Biochemist: The target is a DUF4189 domain-containing protein from Lysobacter: MKHLSKRSALAPLLLAAALFAPAASAEPHTNFVYGSGAWADETTATVIAINQAITVCQQSGGSVLFGYTVVARQFIHPNWGITVAIRCQYP

The starting nanobody, numbered sequentially along its chain, is: QLQLVESGGGLVQAGGSMRLSCAASRNIRTYIVGWHRQAPGKQRELVAKILVELTKYADSVKGRFTISRDNTKNTVYLQMNSLKVEDTAVYYCAAEDILSDDDYWGQGTQVTVSS

Folding the sequences together gives this model.
């Protein structure tokens, strides 16, 4: 977390905080979000999983970052089942 | 076999805008599609890439360029705003399958930014 506010107001000078009002803004942070996909073709199952993970990130208020990691991969006839993680950045 | 055709290049004044298009011969939703550029005497560099909705940009173009795609047209776009003379280059579209080593490249389109 980036530092909260400059210490421009000592005790009575929290007035300087009012003038500078940098609010206790959280710095951007990144979490993993997950998506799953199933399809006969492994590449398509992976894309479906990525698309679901993107939706999860966006619905939670985050912004997606480039890249993905396969965290589960299995073939359950007649489909591949793929689960991916993507990084989701929050303000 | 995937064929890529770039269009939209040309001459533009600094501060101007231009949109490049990369039309693919078939569905590209399973590909990483990117724009690369090569200026005279320089190495080719990645400008932007997109996989599904995931995007990444070179630092030199962040905030000025936007990559997007239209799956119904099998086309990827590069919107270039606030163009600078240093953006002058041949711009190439490339596509890479996410699970294989197959790479496909277009022939390139010239972008020239004049002051």
């Amino acid at each position: 977390m980036k530092h909260l506010s400059k210490r421009s107001a000592l005790a009575p000078l929290l007035l300087a905080a009012a003038l500078f009002a940098p609010a206790a803004s959280a710095e951007p942070h990144t979490n993993f979000v997950y998506g799953s996909g199933a399809w006969a073709d492994e590449t398509t199952a992976t894309v479906i999983a990525i698309n679901q993970a993107i939706t999860v990130c966006q619905q939670s208020g985050g912004s997606v970052l480039f890249g993905y990691t396969v965290v589960a991969r299995q073939f359950i006839h007649p489909n591949w089942g793929i689960t991916v993680a993507i990084r989701c950045q929050y303000p | 076999q995937l064929q890529l055709v770039e269009s939209g290049g040309g001459l533009v004044q600094a501060g101007g805008s231009m949109r490049l298009s990369c039309a693919a011969s078939r569905n590209i939703r399973t590909y990483i599609v990117g724009w690369h550029r090569q200026a005279p005497g320089k190495q080719r560099e990645l400008v932007a890439k997109i996989l599904v909705e995931l995007t990444k940009y070179a630092d030199s173009v962040k905030g000025r360029f936007t990559i997007s795609r239209d799956n119904t047209k099998n086309t990827v776009y590069l919107q270039m705003n606030s163009l600078k003379v240093e953006d002058t280059a041949v711009y190439y579209c490339a596509a890479e399958d996410i699970l294989s080593d197959d790479d496909y490249w277009g022939q390139g389109t010239q972008v020239t930014v004049s002051s």

Structural biologist: All structures and outcomes here are computed, and none is confirmed by experiment.

Biochemist: In the binder's CDR2, L54 rests against target I50, I54, V64 and F66, and K56 against F66. What is the verdict on L54->P with K56->P?

Structural biologist: Strongly detrimental in the prediction, with no reliable placement on the target. Two prolines probably distort the backbone supporting those contacts.

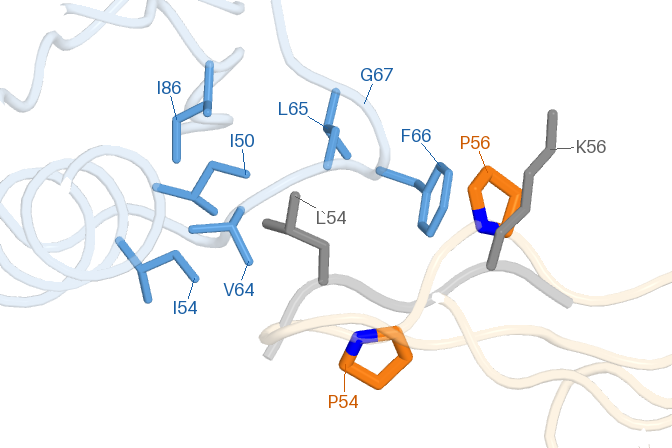
L54->P and K56->P overlaid on the parent's pose near target I54 and F66, with old side chains gray, new ones orange and target residues blue. The close-ups each come from a single predicted structure, whose polar contacts are dashed; the description keeps to bonds found in a majority of the models.

Biochemist: Also in CDR2, K49 touches target F66, and V52 meets the target helix at I50 and I54. Does K49->F with V52->I retain, exceed or fall short of the parent's binding?

Structural biologist: It is predicted to fall far short, without a convincing complex. The extra bulk may not fit.

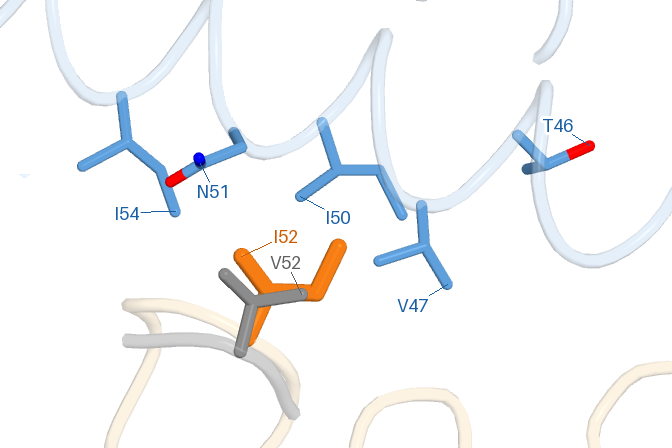
V52->I overlaid on the parent's pose beside target I50 and I54.

Biochemist: Would V52->F with K56->E, changing contacts with that helix and target F66, outcompete the parent?

Structural biologist: No, it is expected to lose badly, and its placement is uncertain. The ring might crowd the helix, or glutamate might cover F66 poorly.

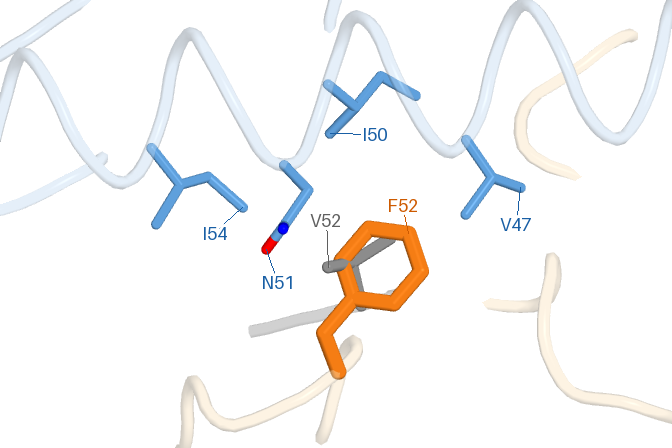
V52->F beside target I50, N51 and I54.

Biochemist: Binder L99, in CDR3, touches target E42 and T43. Can L99->T, with L54->D at the patch around target F66, out-bind the parent?

Structural biologist: No, it ranks far lower, with no dependable modelled pose. Burying aspartate's charge among hydrophobic residues is a likely cost.

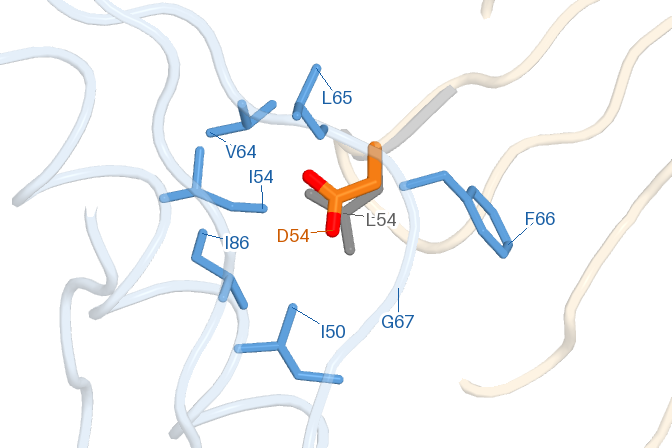
L54->D overlaid on the parent's pose near target I50, I54, V64 and F66.

Biochemist: Binder I32, in CDR1, contacts target F66, which binder I50 only grazes. Say we introduce I32->V and I50->F: gain, loss or no real change?

Structural biologist: A large predicted loss, with no trustworthy pose. Valine may reach F66 less well, or phenylalanine may disturb CDR2.

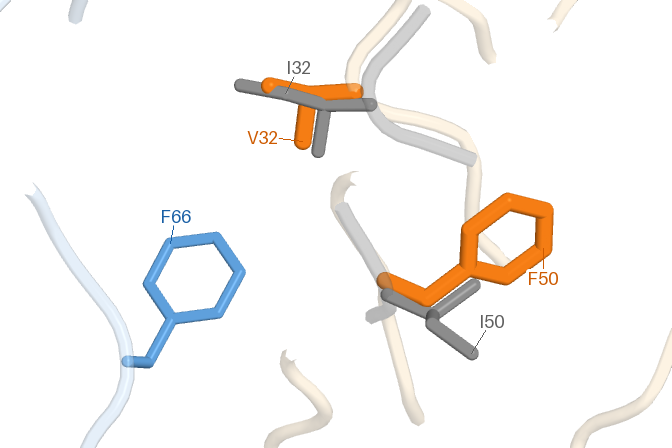
I32->V and I50->F with target F66.

Biochemist: Binder T30, in CDR1, lies against target T43 and V47, and I98, in CDR3, against T43 and T46. Your verdict on T30->S with I98->P?

Structural biologist: Predicted to be beneficial, so this becomes the parent. The binder shifts: S30's backbone hydrogen-bonds to target Y68, and P98 leans on that ring. Binder R29 hydrogen-bonds to target T44, L51 reaches target I50, and V52 trades target I54 for V47, while L99 leaves E42 and T43. The new contacts plausibly outweigh those lost.

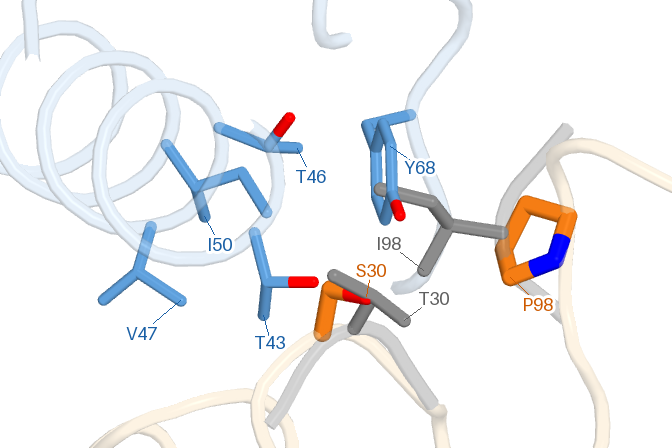
T30->S and I98->P near target T43 and Y68, with the old binder overlaid on the new pose.

Biochemist: Binder R29 also touches target V47, and D97, in CDR3, brushes Y68. Does R29->K with D97->S match, exceed or trail this parent?

Structural biologist: It trails far behind in predicted binding. K29 only skims the helix, S97 makes no lasting contact, and binder L99 loses its packing against target Y68. Lysine may be unable to reproduce arginine's hydrogen bond.

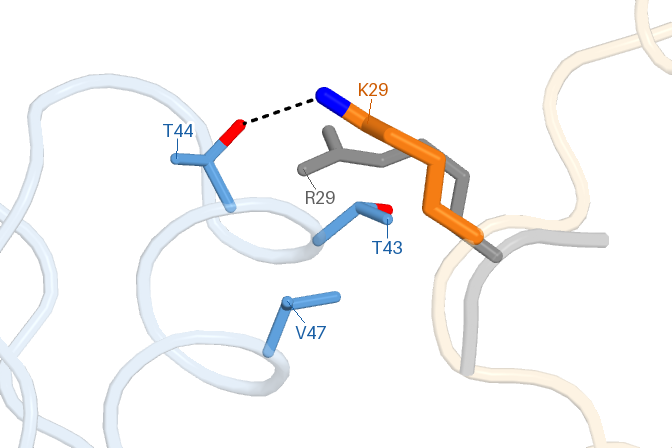
R29->K beside target T43, T44 and V47.

Biochemist: Binder N27, in CDR1, grazes target T43, while L51, in CDR2, sits against target I50, F66 and Y68. Would N27->E with L51->I outcompete the parent?

Structural biologist: No, it is expected to lose heavily, with no clear docking position. Isoleucine's branch near the backbone may fit poorly against those rings.

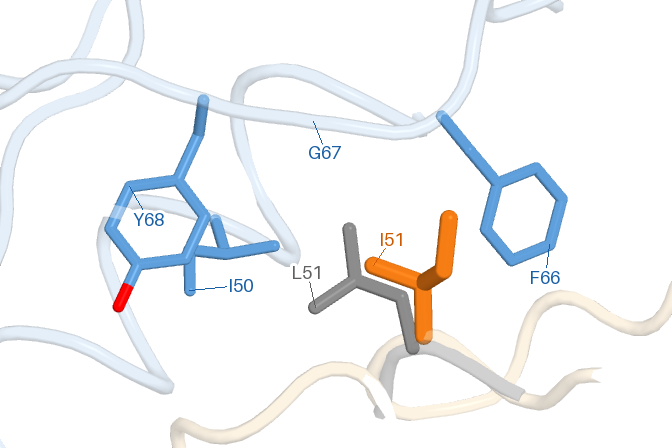
L51->I overlaid on the parent's pose near target I50, F66 and Y68.

Biochemist: Binder L54 now touches target I54, V64 and F66, and P98 touches Y68. Can L54->M with P98->I out-bind the parent?

Structural biologist: Yes, in the prediction, and both swaps carry forward. M54 keeps leucine's contacts and adds target G67, while I98 returns to T43 and T46. The pose shifts, restoring V52 to target I54 and L99 to E42 and T43, but losing both recent hydrogen bonds and I32's contact with F66. Broader hydrophobic packing may compensate.

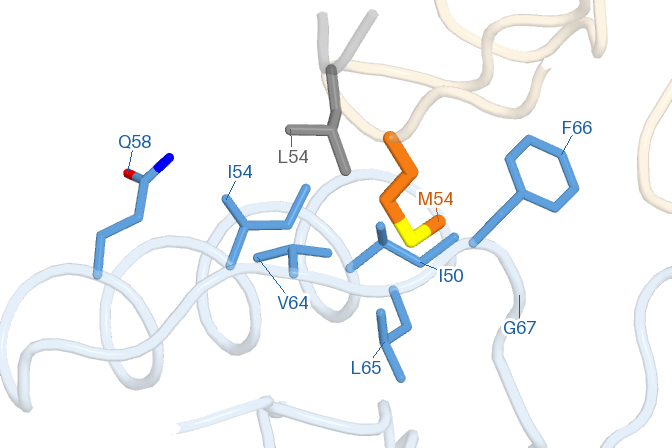
L54->M among target I54, V64, F66 and G67.

Biochemist: Binder R29 rests on target V47, and K49 on F66. Suppose we make R29->S and K49->G: gain, loss or neither?

Structural biologist: A large computed loss. S29 has no steady partner and G49 hardly reaches F66, although I98's backbone gains a hydrogen bond to target Y68. Removing two long side chains probably sacrifices too much packing.

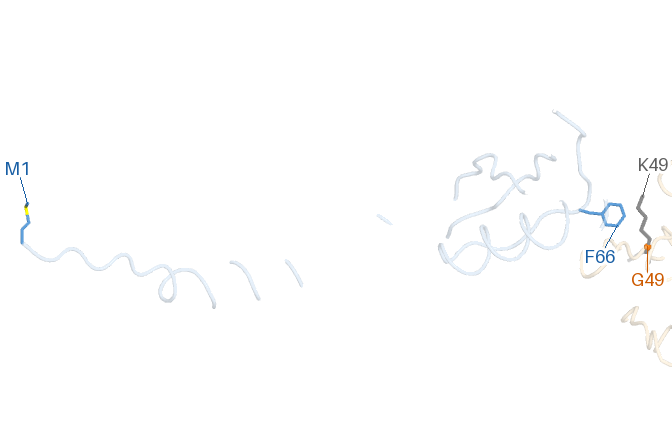
K49->G with target M1 and F66.

Biochemist: And the verdict on R29->Q with L99->W, where the parent touches target V47, E42 and T43?

Structural biologist: Detrimental, as modelled. Q29 keeps V47, while W99 contacts target E42 and R7 and hydrogen-bonds to R7 through its backbone. Losing the T43 contact may matter, but the contacts give no clear explanation.

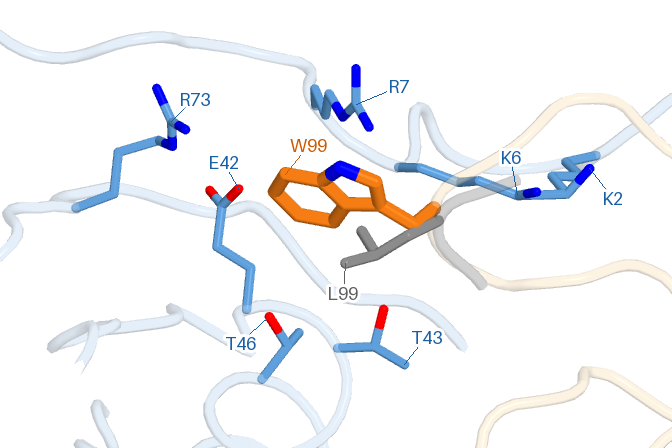
L99->W near target R7, E42 and T43.

Biochemist: Binder K49 and K56 both lie against target F66. Does K49->I with K56->Y preserve, improve or weaken binding?

Structural biologist: It greatly weakens predicted binding, leaving no credible pose. Lysine's flexible hydrocarbon stem may fit around the ring better than branched or aromatic replacements.

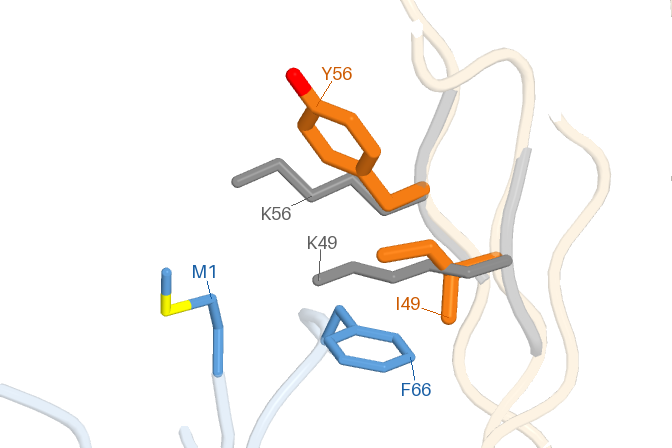
K49->I and K56->Y overlaid on the parent's pose near target M1 and F66.

Biochemist: Would K49->M with I50->G, at binder positions that respectively contact and graze target F66, outcompete the parent?

Structural biologist: No, it is predicted to lose by a wide margin. M49 still contacts F66 and G50 still grazes it, so contacts don't explain this. Glycine might loosen CDR2.

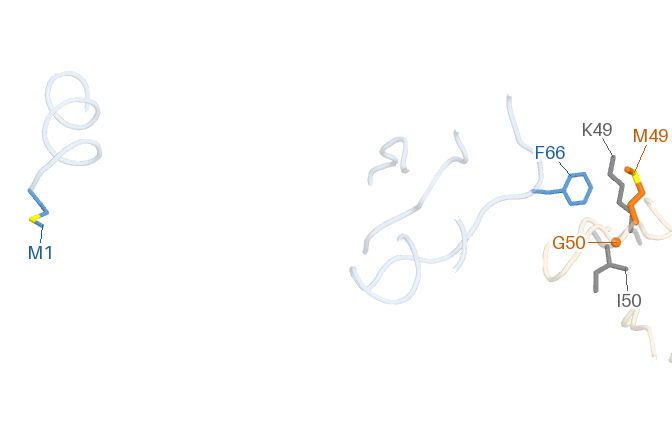
K49->M and I50->G with target M1 and F66.

Biochemist: Binder V52 meets target I50 and I54, and I98 meets T43 and T46. Can V52->A with I98->L out-bind the parent?

Structural biologist: No, its modelled binding falls short. A52 scarcely reaches the helix, L98 exchanges T46 for Y68, and binder M54 adds target I86. Alanine probably leaves a gap.

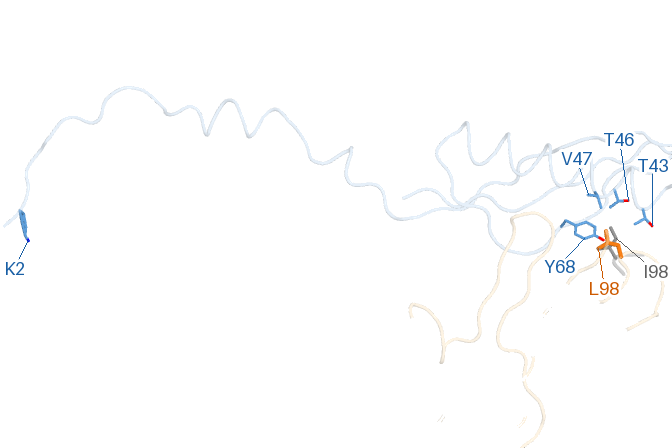
I98->L near target T43, T46 and Y68.

Biochemist: In CDR3, D97 brushes target T43 and D103 has no stable target contact. Say we introduce D97->K and D103->L: gain, loss or no change?

Structural biologist: A predicted gain, making this mutant the parent. K97 still only brushes T43 and L103 has no stable contact, though binder I32 regains target F66. Removing two negative charges might alter the loop's shape or electrostatics, but direct contacts don't explain it.

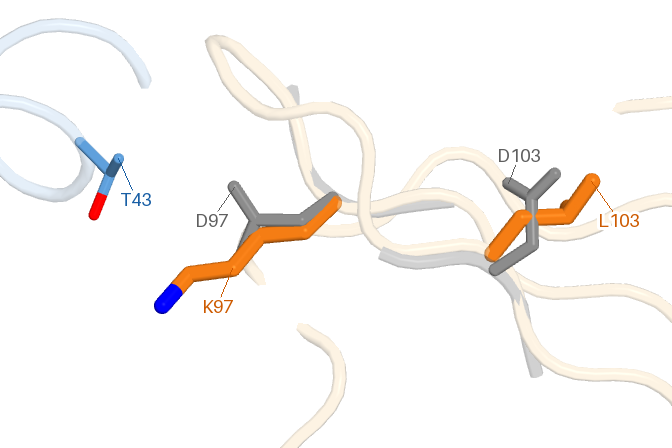
D97->K and D103->L with target T43.

Biochemist: Binder I98 and L99 together cover target E42, T43 and T46. Verdict on I98->Q with L99->S?

Structural biologist: Severely detrimental, by prediction. Q98 lies against target Y68 and hydrogen-bonds to its backbone, while S99 disengages. Binder R29 hydrogen-bonds to target T44, M54 reaches I86, and V52 trades target I54 for V47. These apparently cannot replace CDR3's hydrophobic grip on the helix.

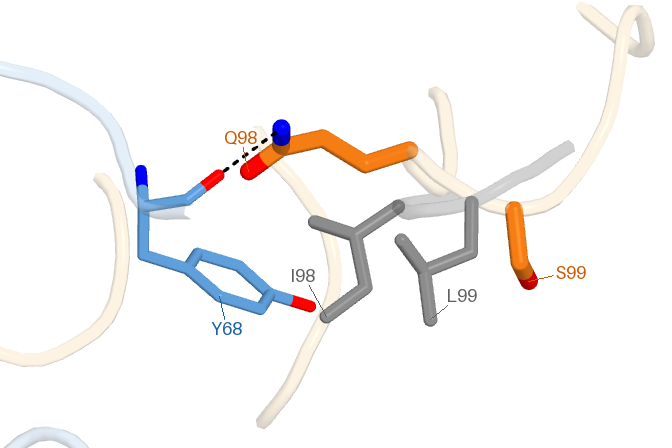
I98->Q and L99->S near target Y68, with the old binder overlaid on the new pose.

Biochemist: With binder K49 on target F66 and I98 on T43 and T46, does K49->T plus I98->T retain, exceed or fall short of the parent's binding?

Structural biologist: It is computed to fall far short, with no settled placement. Threonine may be too short and polar for one or both sites.

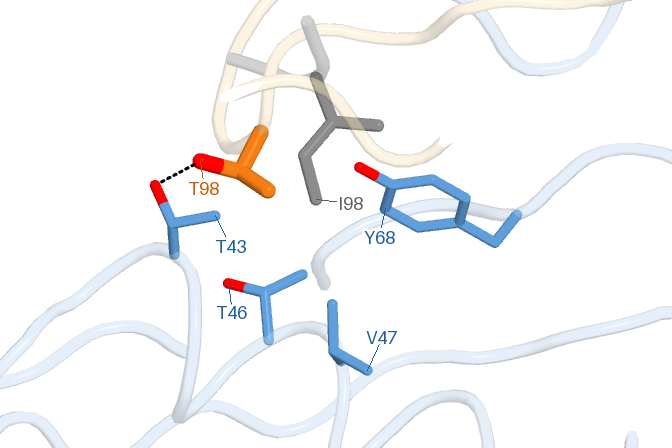
I98->T near target T43, T46 and Y68.

Biochemist: Binder S30 skims target T43 and V47, while L51 contacts F66 and Y68. Would S30->V with L51->M outcompete the parent?

Structural biologist: No, it is expected to lose. V30 packs against T43 and V47, and binder M51, M54, I98 and L99 add target G67, I86, Y68 and T46, respectively. Binder I32 loses F66, which may matter, but the contacts don't clearly explain the decline.

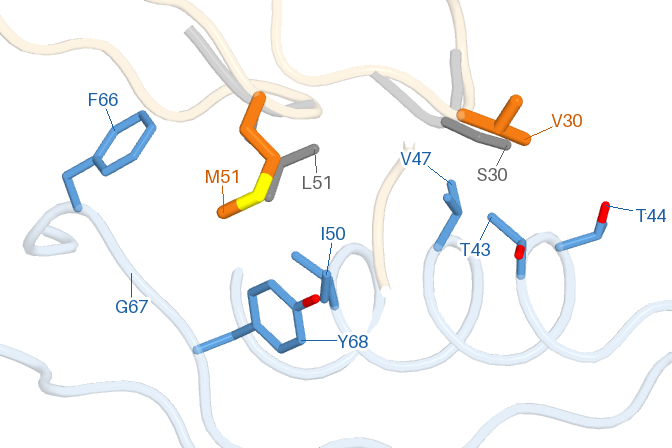
S30->V and L51->M near target T43, V47, F66 and Y68.

Biochemist: Which design ranks highest overall?

Structural biologist: The one carrying T30->S, L54->M, D97->K and D103->L, predicted to bind far better than the start, with a confidently modelled interface: QLQLVESGGGLVQAGGSMRLSCAASRNIRSYIVGWHRQAPGKQRELVAKILVEMTKYADSVKGRFTISRDNTKNTVYLQMNSLKVEDTAVYYCAAEKILSDDLYWGQGTQVTVSS

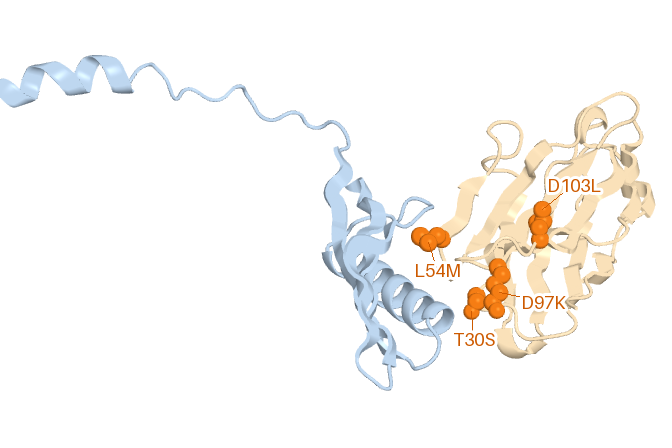
The final complex, with target pale blue, binder pale orange and side chains differing from the start as orange spheres.

Biochemist: What does this target want from a binder?

Structural biologist: The predictions favor closely fitted hydrophobic packing on its helix and its F66 loop. Binder I32, L51 and the long lysines K49 and K56 surround target F66, with L51 also reaching Y68. Compact V52 and flexible M54 cover target I50 and I54, while aliphatic I98 and L99 cover E42, T43 and T46. A small residue at binder position 30 and a less acidic CDR3 accompany the gains.

They disfavor proline or negative charge at CDR2's contacts, replacing either lysine, resizing V52, and polar side chains at binder positions 98 and 99. Because every mutant pairs two swaps, each single-position preference remains an inference.